Nanobody variants against fluorescence recovery protein

Target, fluorescence recovery protein from Cyanophyceae: MQVSDVEWSQAEQTIAKAAFEKAYEREMNALIEQVRGQASTIETLKDVWQLHDFLSAKRHDMDGKYDYQYASLIFVFATLVKEGWLYLDELEGLAADKLMKVAVLSRME

Starting nanobody, numbered sequentially along the chain: EVQLVESGGGLVQAGGSLRLSCAASGFTASKNLSGWYRQAPGKQRVVVASIDYTGDTYYPDSVKGRFTISRDNAKNTVYLQMNSLKPEDTAVYYCAKVDLGRPMYMHWGQGTQVTVSS

In silico complex, binder last:
């Protein structure tokens, strides 16, 4: 089986790991703040179950989105840039084709 | 307001050459990416060349060796030299420019038609 010809140099791997971890920390911190905010408005058991439903959906989203495999990373970074968890300039140092793919995919619906 | 204007398209015989230009106005980002894309009828827009601010370039296999992207920073213009044109190169060609700043901005031109007759 022939592997994709998309290659990640050692320098690119270092940039990718740092960017991935930075985006994850930003989203995690935002989630913590949103939970704190929602908890402050709980009045009924229905509100508690709504918070549970939100957290269940959010965990599913994050578990699927943060996929650190090199074959997935262009798509992962495009999603993170689109959602505002990562700035494209934090990927500076990647080859031009990788940067352009992330930029284009992040602007797609 | 940033505007990108492509020129240089037209009708050419197979085996011929064209040079596309993309003149930018209002685009000032020093750290940037530029690229050329094409879209044939009924198909998705796909990259045919890209270049970053350091001069690093990329070409897909379908055009490698035939197409060359270049830039003239003094004129704020990006070029696509297309040689050995084939009928399958027929498409609307778009330039794109990306400001790598915060926030990131991406700009597209309106496109220029390239038609390669056999």
């Amino acid at each position: 089986m022939q592997v994709s010809d998309v290659e990640w140099s050692q320098a690119e791997q270092t940039i990718a790991k740092a960017a991935f971890e930075k985006a994850y920390e930003r989203e995690m911190n935002a989630l913590i703040e949103q939970v704190r905010g929602q908890a402050s408005t709980i009045e009924t058991l229905k509100d508690v179950w709504q918070l549970h439903d939100f957290l269940s959906a959010k965990r599913h989203d994050m578990d699927g989105k943060y996929d650190y495999q090199y074959a997935s990373l262009i798509f992962v970074f495009a999603t993170l840039v689109k959602e505002g968890w990562l700035y494209l300039d934090e990927l500076e140092g990647l080859a031009a084709d990788k940067l352009m793919k992330v930029a284009v995919l992040s602007r797609m619906e | 307001e940033v505007q990108l204007v492509e020129s240089g398209g037209g009708l050419v015989q197979a085996g011929g050459s064209l040079r596309l230009s993309c003149a930018a106005s209002g685009f000032t980002a020093s750290k940037n990416l530029s690229g050329w894309y094409r879209q044939a009828p009924g198909k998705q827009r796909v990259v045919v060349a890209s270049i970053d601010y350091t001069g690093d370039t990329y070409y897909p296999d379908s055009v490698k060796g035939r197409f060359t992207i270049s830039r003239d920073n003094a004129k704020n213009t990006v070029y696509l030299q297309m040689n050995s044109l084939k009928p399958e190169d027929t498409a609307v060609y778009y330039c794109a420019k990306v400001d790598l700043g915060r926030p990131m901005y991406m700009h597209w031109g309106q496109g220029t038609q390239v038609t390669v007759s056999s």

All structures and effects on binding here are computed rather than measured, and reflect how a structure prediction model judges the interface.

With S50K, the binder is predicted to hold the target far less firmly than the template, meaning the best design so far, here the starting nanobody. Binder Ser50, in CDR2, only grazes target Ala96, Asp97 and Met100, and with lysine the model cannot place the binder with confidence. A positive charge near Asp97 might look attractive, but the long side chain probably lacks room in a space that serine fits. Ser50 stays.

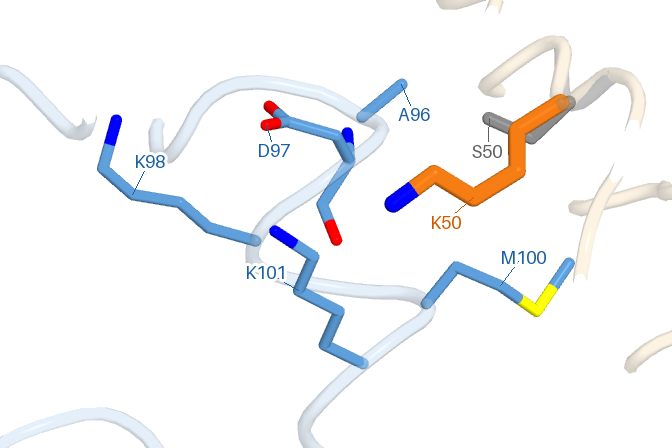
S50K overlaid on the template's pose, with the old side chain in gray, the new one in orange, and target Ala96, Asp97, Lys98, Met100 and Lys101 in blue. In every panel, a dashed line is a polar contact in that particular model; the description keeps to bonds found in a majority of the models.

A quick computational pass on D56L suggests that it hurts binding badly. Asp56 in the binder's CDR2 rests against target Ala96 and hydrogen bonds to its backbone. The leucine variant has no reliable binding geometry. Leucine is similar in shape, but its side chain cannot form that bond, so the loss of a polar anchor is a plausible cause. The replacement is dropped.

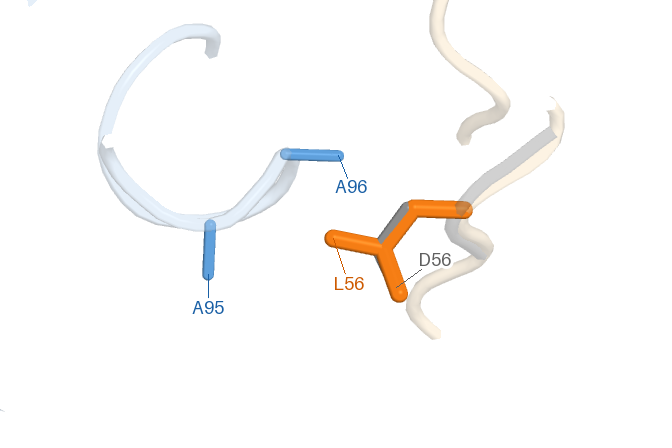
D56L overlaid on the template's pose, beside target Ala95 and Ala96.

In silico, R102Y should sharply lower affinity for the target. Binder Arg102, in CDR3, lies against target Tyr87, Asp89 and Glu90 and forms salt bridges with the acidic pair. With tyrosine, no convincing complex emerges. An aromatic ring could offer some packing, but it lacks the positive charge that this patch appears to need. The template keeps arginine.

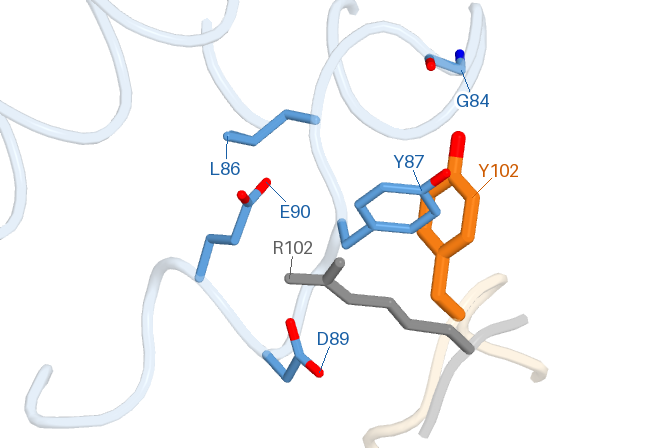
R102Y overlaid on the template's pose, near target Tyr87, Asp89 and Glu90.

The L100M variant is expected to bind the target much more avidly than the template. Leu100 in the binder's CDR3 contacts target Leu88, and methionine keeps that contact while also reaching target Leu99. Its longer, unbranched side chain probably spans these leucines more easily and buries more hydrophobic surface. This variant becomes the template, so binder and target now each have a Met100.

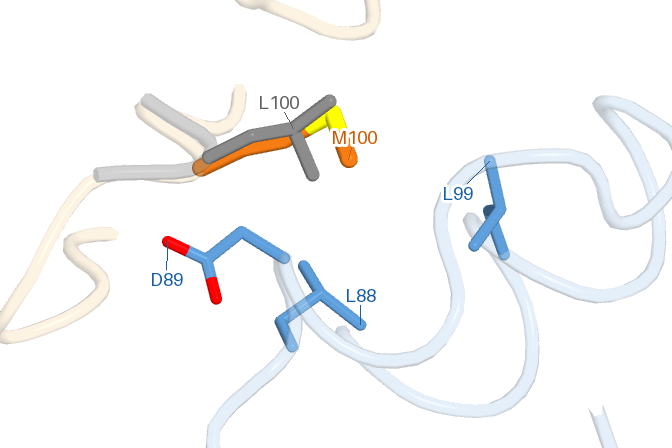
L100M with target Leu88, Asp89 and Leu99.

The modelled complex between the target and the binder bearing R102W is far looser than with the new template. There, binder Arg102 packs against target Tyr87 and Asp89 and pairs its charge with Asp89 and Glu90. Tryptophan leaves the binder's placement unresolved. A large neutral ring apparently cannot make up for the salt bridges, and it is not kept.

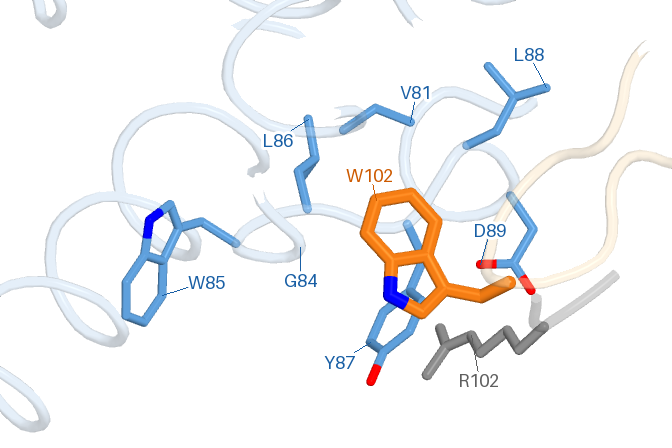
R102W overlaid on the template's pose, among target residues including Trp85, Tyr87, Leu88 and Asp89.

With G35F, the binder's computed hold on the target is much weaker. Binder Gly35, in CDR1, makes only marginal contact with target Met100. Phenylalanine does pack against that methionine, but binder Tyr37 loses its own contact with it, and binder Met106 loses contact with target Arg107. The ring seems to win its place by disturbing the surrounding fit, so a new contact is not necessarily a net gain. Gly35 stays.

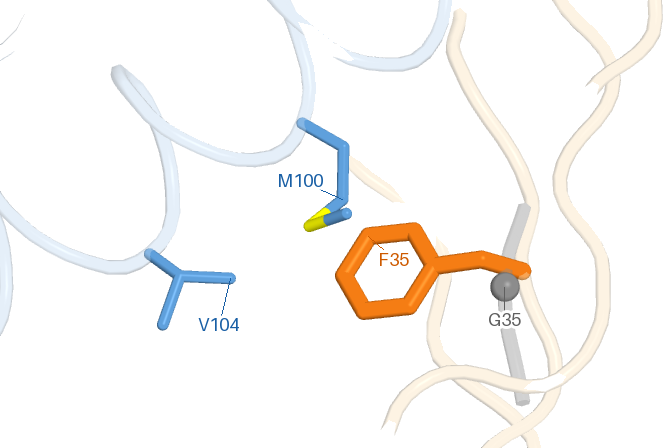
G35F with target Met100 and Val104.

On a quick pass, S34T is predicted to hurt binding severely. Ser34 in the binder's CDR1 just brushes target Met100, yet the threonine variant cannot be docked with confidence. So faint a contact does not explain so large a loss. The added methyl group may disturb the nanobody's local structure, though that is conjecture. Serine is retained.

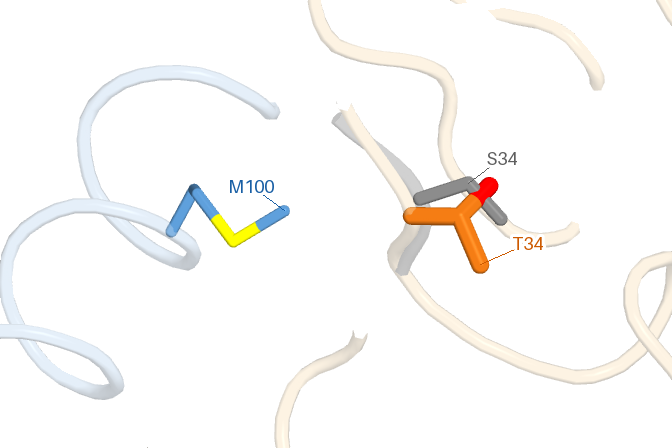
S34T overlaid on the template's pose, near target Met100.

In silico, R102P should greatly reduce affinity. The template's Arg102 links CDR3 to target Asp89 and Glu90 through salt bridges, whereas the proline variant yields no trustworthy arrangement of the chains. Proline has neither the reach nor the charge of arginine, and it may also constrain the loop backbone. The template is unchanged.

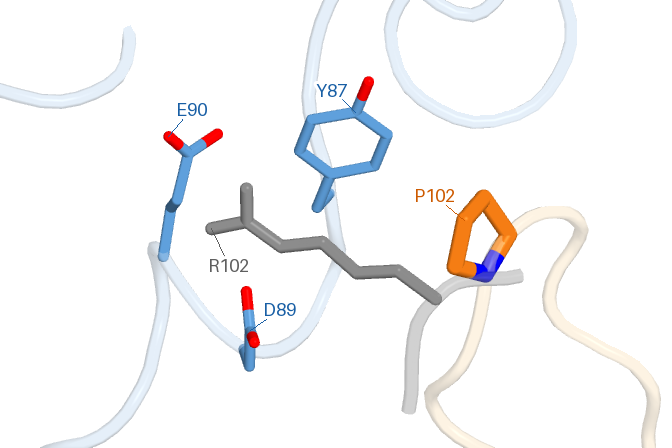
R102P with target Tyr87, Asp89 and Glu90.

The V98M variant is predicted to bind far less avidly than the template. Binder Val98, in CDR3, sits against target Met100 and Ala103, and with methionine the model finds no dependable binding mode. Both side chains are hydrophobic, which points to shape as the likely problem: compact valine may fit close to the target helix where a longer chain cannot. Val98 stays.

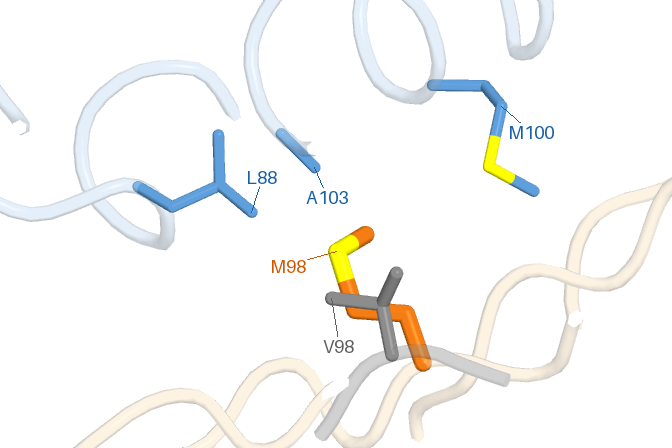
V98M with target Leu88, Met100 and Ala103.

The predicted complex with the binder bearing Y105W is about as tight as with the template. Tyr105 in the binder's CDR3 only skims target Arg107, and tryptophan does the same. Exchanging aromatic rings at this marginal contact seems to add nothing, and the replacement is not carried forward.

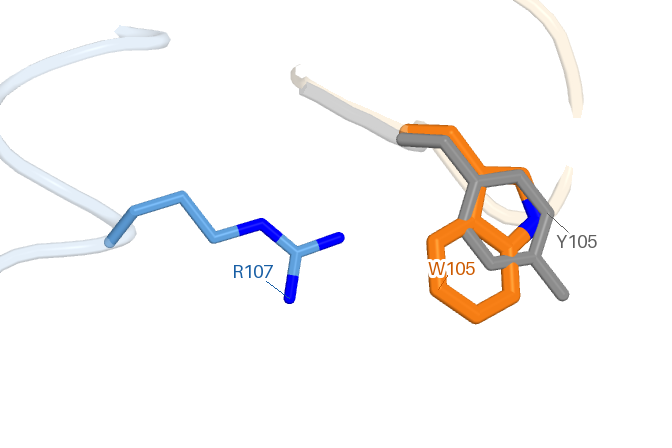
Y105W with target Arg107.

With R102H, the binder is expected to grip the target far less firmly. Binder Arg102 contacts target Tyr87 and forms salt bridges with Asp89 and Glu90, while the histidine variant is too uncertainly placed for contacts to be assigned. Although often classed as basic, histidine is mostly uncharged near neutral pH and is shorter than arginine, so it probably cannot serve the same acidic patch. Arginine is kept.

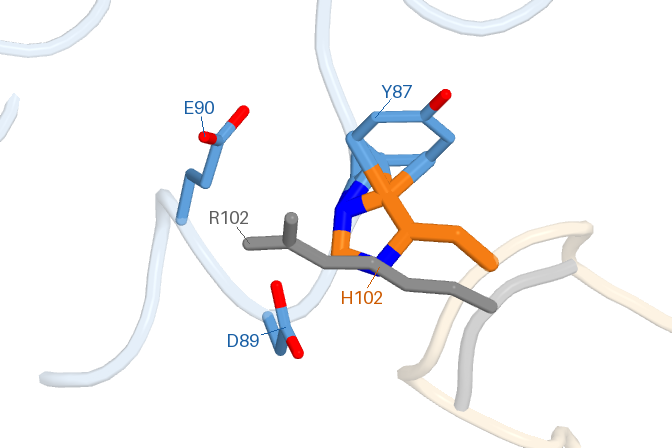
R102H with target Tyr87, Asp89 and Glu90.

A quick computational pass on Y105S suggests that it helps binding. Like the tyrosine before it, serine at this CDR3 position hardly touches target Arg107, so the contacts do not account for the gain. One possibility is that a small side chain lets the loop settle more comfortably than either aromatic ring does. The template now carries L100M+Y105S.

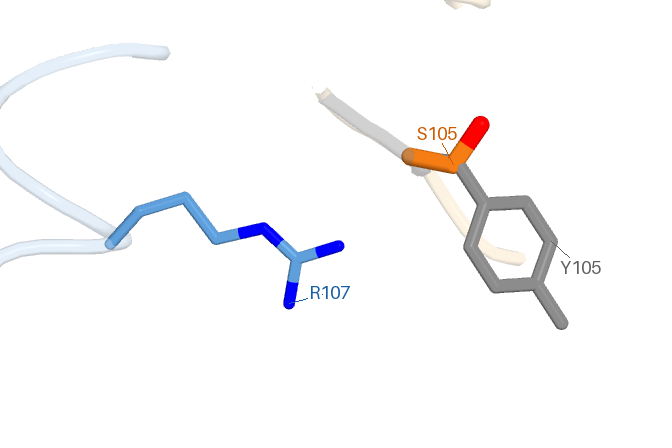
Y105S with target Arg107.

In silico, R102P on this updated template should again lower affinity steeply. Binder Arg102 still packs against target Tyr87 and Asp89 and is still paired with Asp89 and Glu90, and proline again gives no well-defined complex. The nearby binder Ser105 does not appear to relieve the need for arginine, and proline is set aside.

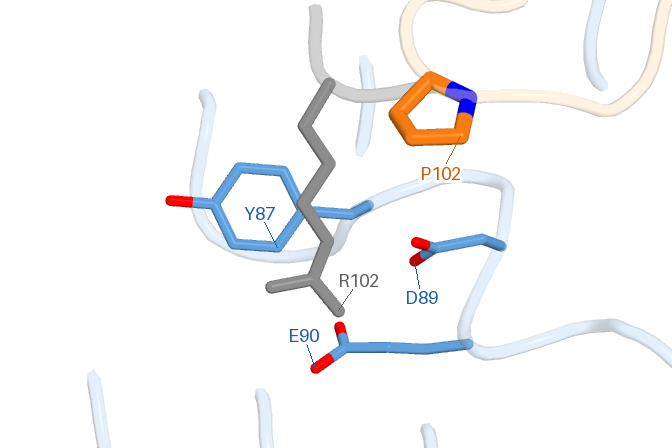
R102P beside target Tyr87, Asp89 and Glu90.

The M106L variant is predicted to bind more avidly than the template. Met106 in the binder's CDR3 contacts target Ala103, Val104 and Arg107. Leucine keeps Val104 and Arg107 and gives up Ala103, while the binder's framework residue Trp108 comes into contact with target Val104. The shorter, branched side chain may preserve the hydrophobic fit while letting the framework approach the helix. The template becomes L100M+Y105S+M106L.

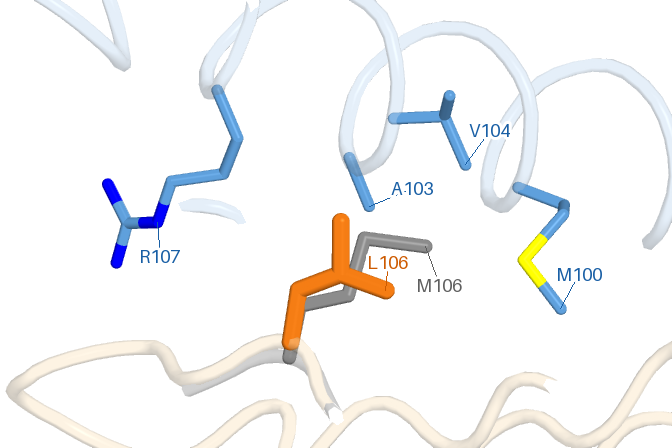
M106L with target Met100, Ala103, Val104 and Arg107.

The complex with the binder bearing Y53F is computed to be about as tight as with the template. Binder Tyr53, in CDR2, both leans on target Glu92 and hydrogen bonds to it. Phenylalanine keeps the packing and loses the bond. This suggests that the hydroxyl contributes little, perhaps because water can satisfy the glutamate equally well. With no gain, Tyr53 stays.

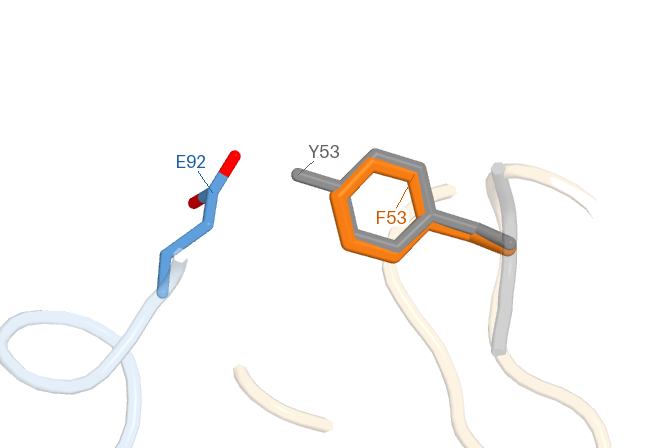
Y53F with target Glu92.

With L106R, the modelled binder holds the target much less firmly. Leu106 in CDR3 rests on target Val104 and Arg107, and the arginine variant has no credible placement. The replacement would bring a long, positively charged side chain up to a hydrophobic valine and another positive charge, a likely mismatch that neither leucine nor methionine presents. Leu106 is retained.

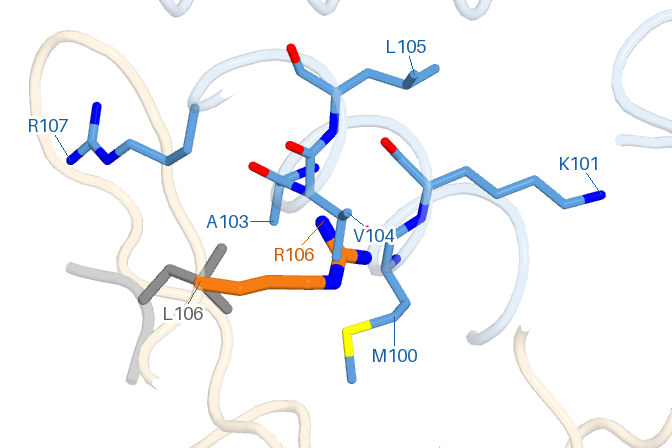
L106R overlaid on the template's pose, among target residues including Lys101, Ala103, Val104 and Arg107.

In silico, R102A should cause a large drop in affinity. Alanine in CDR3 still touches target Tyr87, but the packing on Asp89 and the salt bridges to Asp89 and Glu90 are gone. Binder Lys31, in CDR1, also stops packing against target Glu92. Since alanine is unlikely to clash, this supports the idea that replacements at position 102 suffer from losing arginine's charge and reach. The template stands.

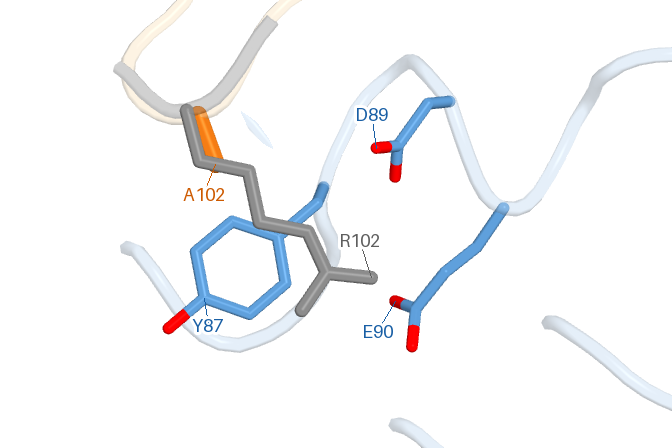
R102A with target Tyr87, Asp89 and Glu90.

The R102P variant, now made with Leu106 present, is expected to bind far less avidly than the template. This time its contacts can be read: binder Pro102 touches target Tyr87 but has none of arginine's interactions with Asp89 and Glu90. Binder Met100 gains packing against target Asp89 and Glu92, which apparently does not compensate for the missing salt bridges. Arg102 stays.

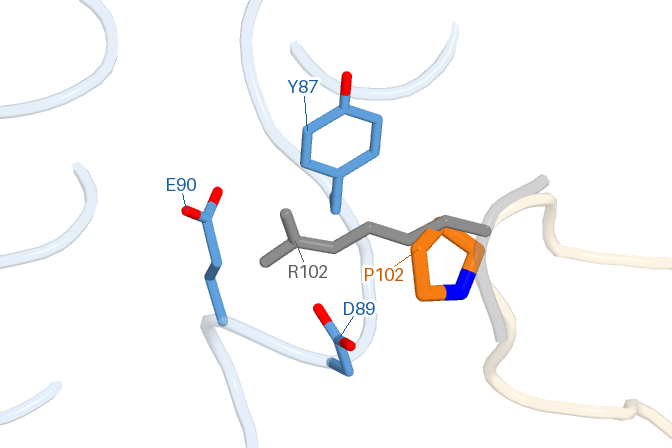
R102P shown against target Tyr87, Asp89 and Glu90.

The best design overall is L100M+Y105S+M106L, which has a confidently modelled interface and is predicted to bind far better than the starting nanobody.

Final sequence: EVQLVESGGGLVQAGGSLRLSCAASGFTASKNLSGWYRQAPGKQRVVVASIDYTGDTYYPDSVKGRFTISRDNAKNTVYLQMNSLKPEDTAVYYCAKVDMGRPMSLHWGQGTQVTVSS

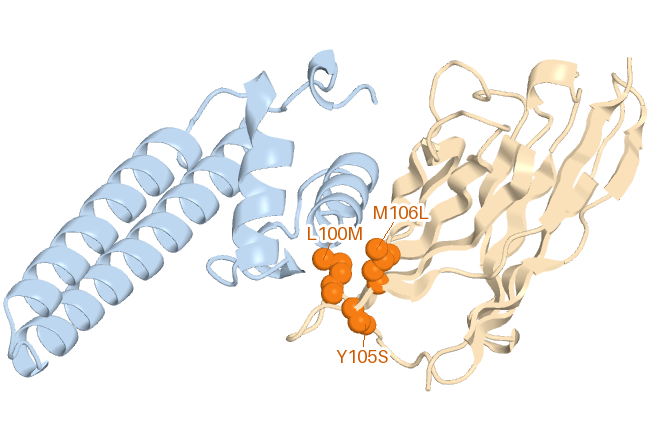
The whole final complex, with the target in pale blue, the binder in pale orange, and the side chains changed by L100M+Y105S+M106L as orange spheres.

The predictions favor a binder that covers the target's hydrophobic surface at Leu88, Leu99, Met100, Ala103 and Val104 with nonpolar side chains of well-matched shape. In the binder's CDR3, that means methionine at 100 to reach target Leu88 and Leu99, compact valine at 98 against Ala103, and leucine at 106 against Val104 and Arg107. Methionine is preferred at 100 but not at 98 or 106, so length has to be judged position by position. Binder Leu33, Tyr37, Met104 and Trp108 complete this surface in the model, although no variant tests them.

Among the polar contacts, the clearest preference is for arginine at binder position 102, facing target Asp89 and Glu90. Tyrosine, tryptophan, histidine, proline and alanine all fare far worse there. Aspartate is favored over leucine at binder position 56, where it bonds to the backbone of target Ala96. Target Glu92 takes a salt bridge from binder Lys31, which is untested, and packing from position 53, where tyrosine and phenylalanine serve about equally. At binder position 105, serine is preferred to a large aromatic residue.

The predictions argue against removing the charge at binder position 102, introducing a positive one at 50 or 106, or adding bulk at Ser34, Gly35, Ser50 or Val98. A small residue that scarcely meets this target does not necessarily mark a space to fill.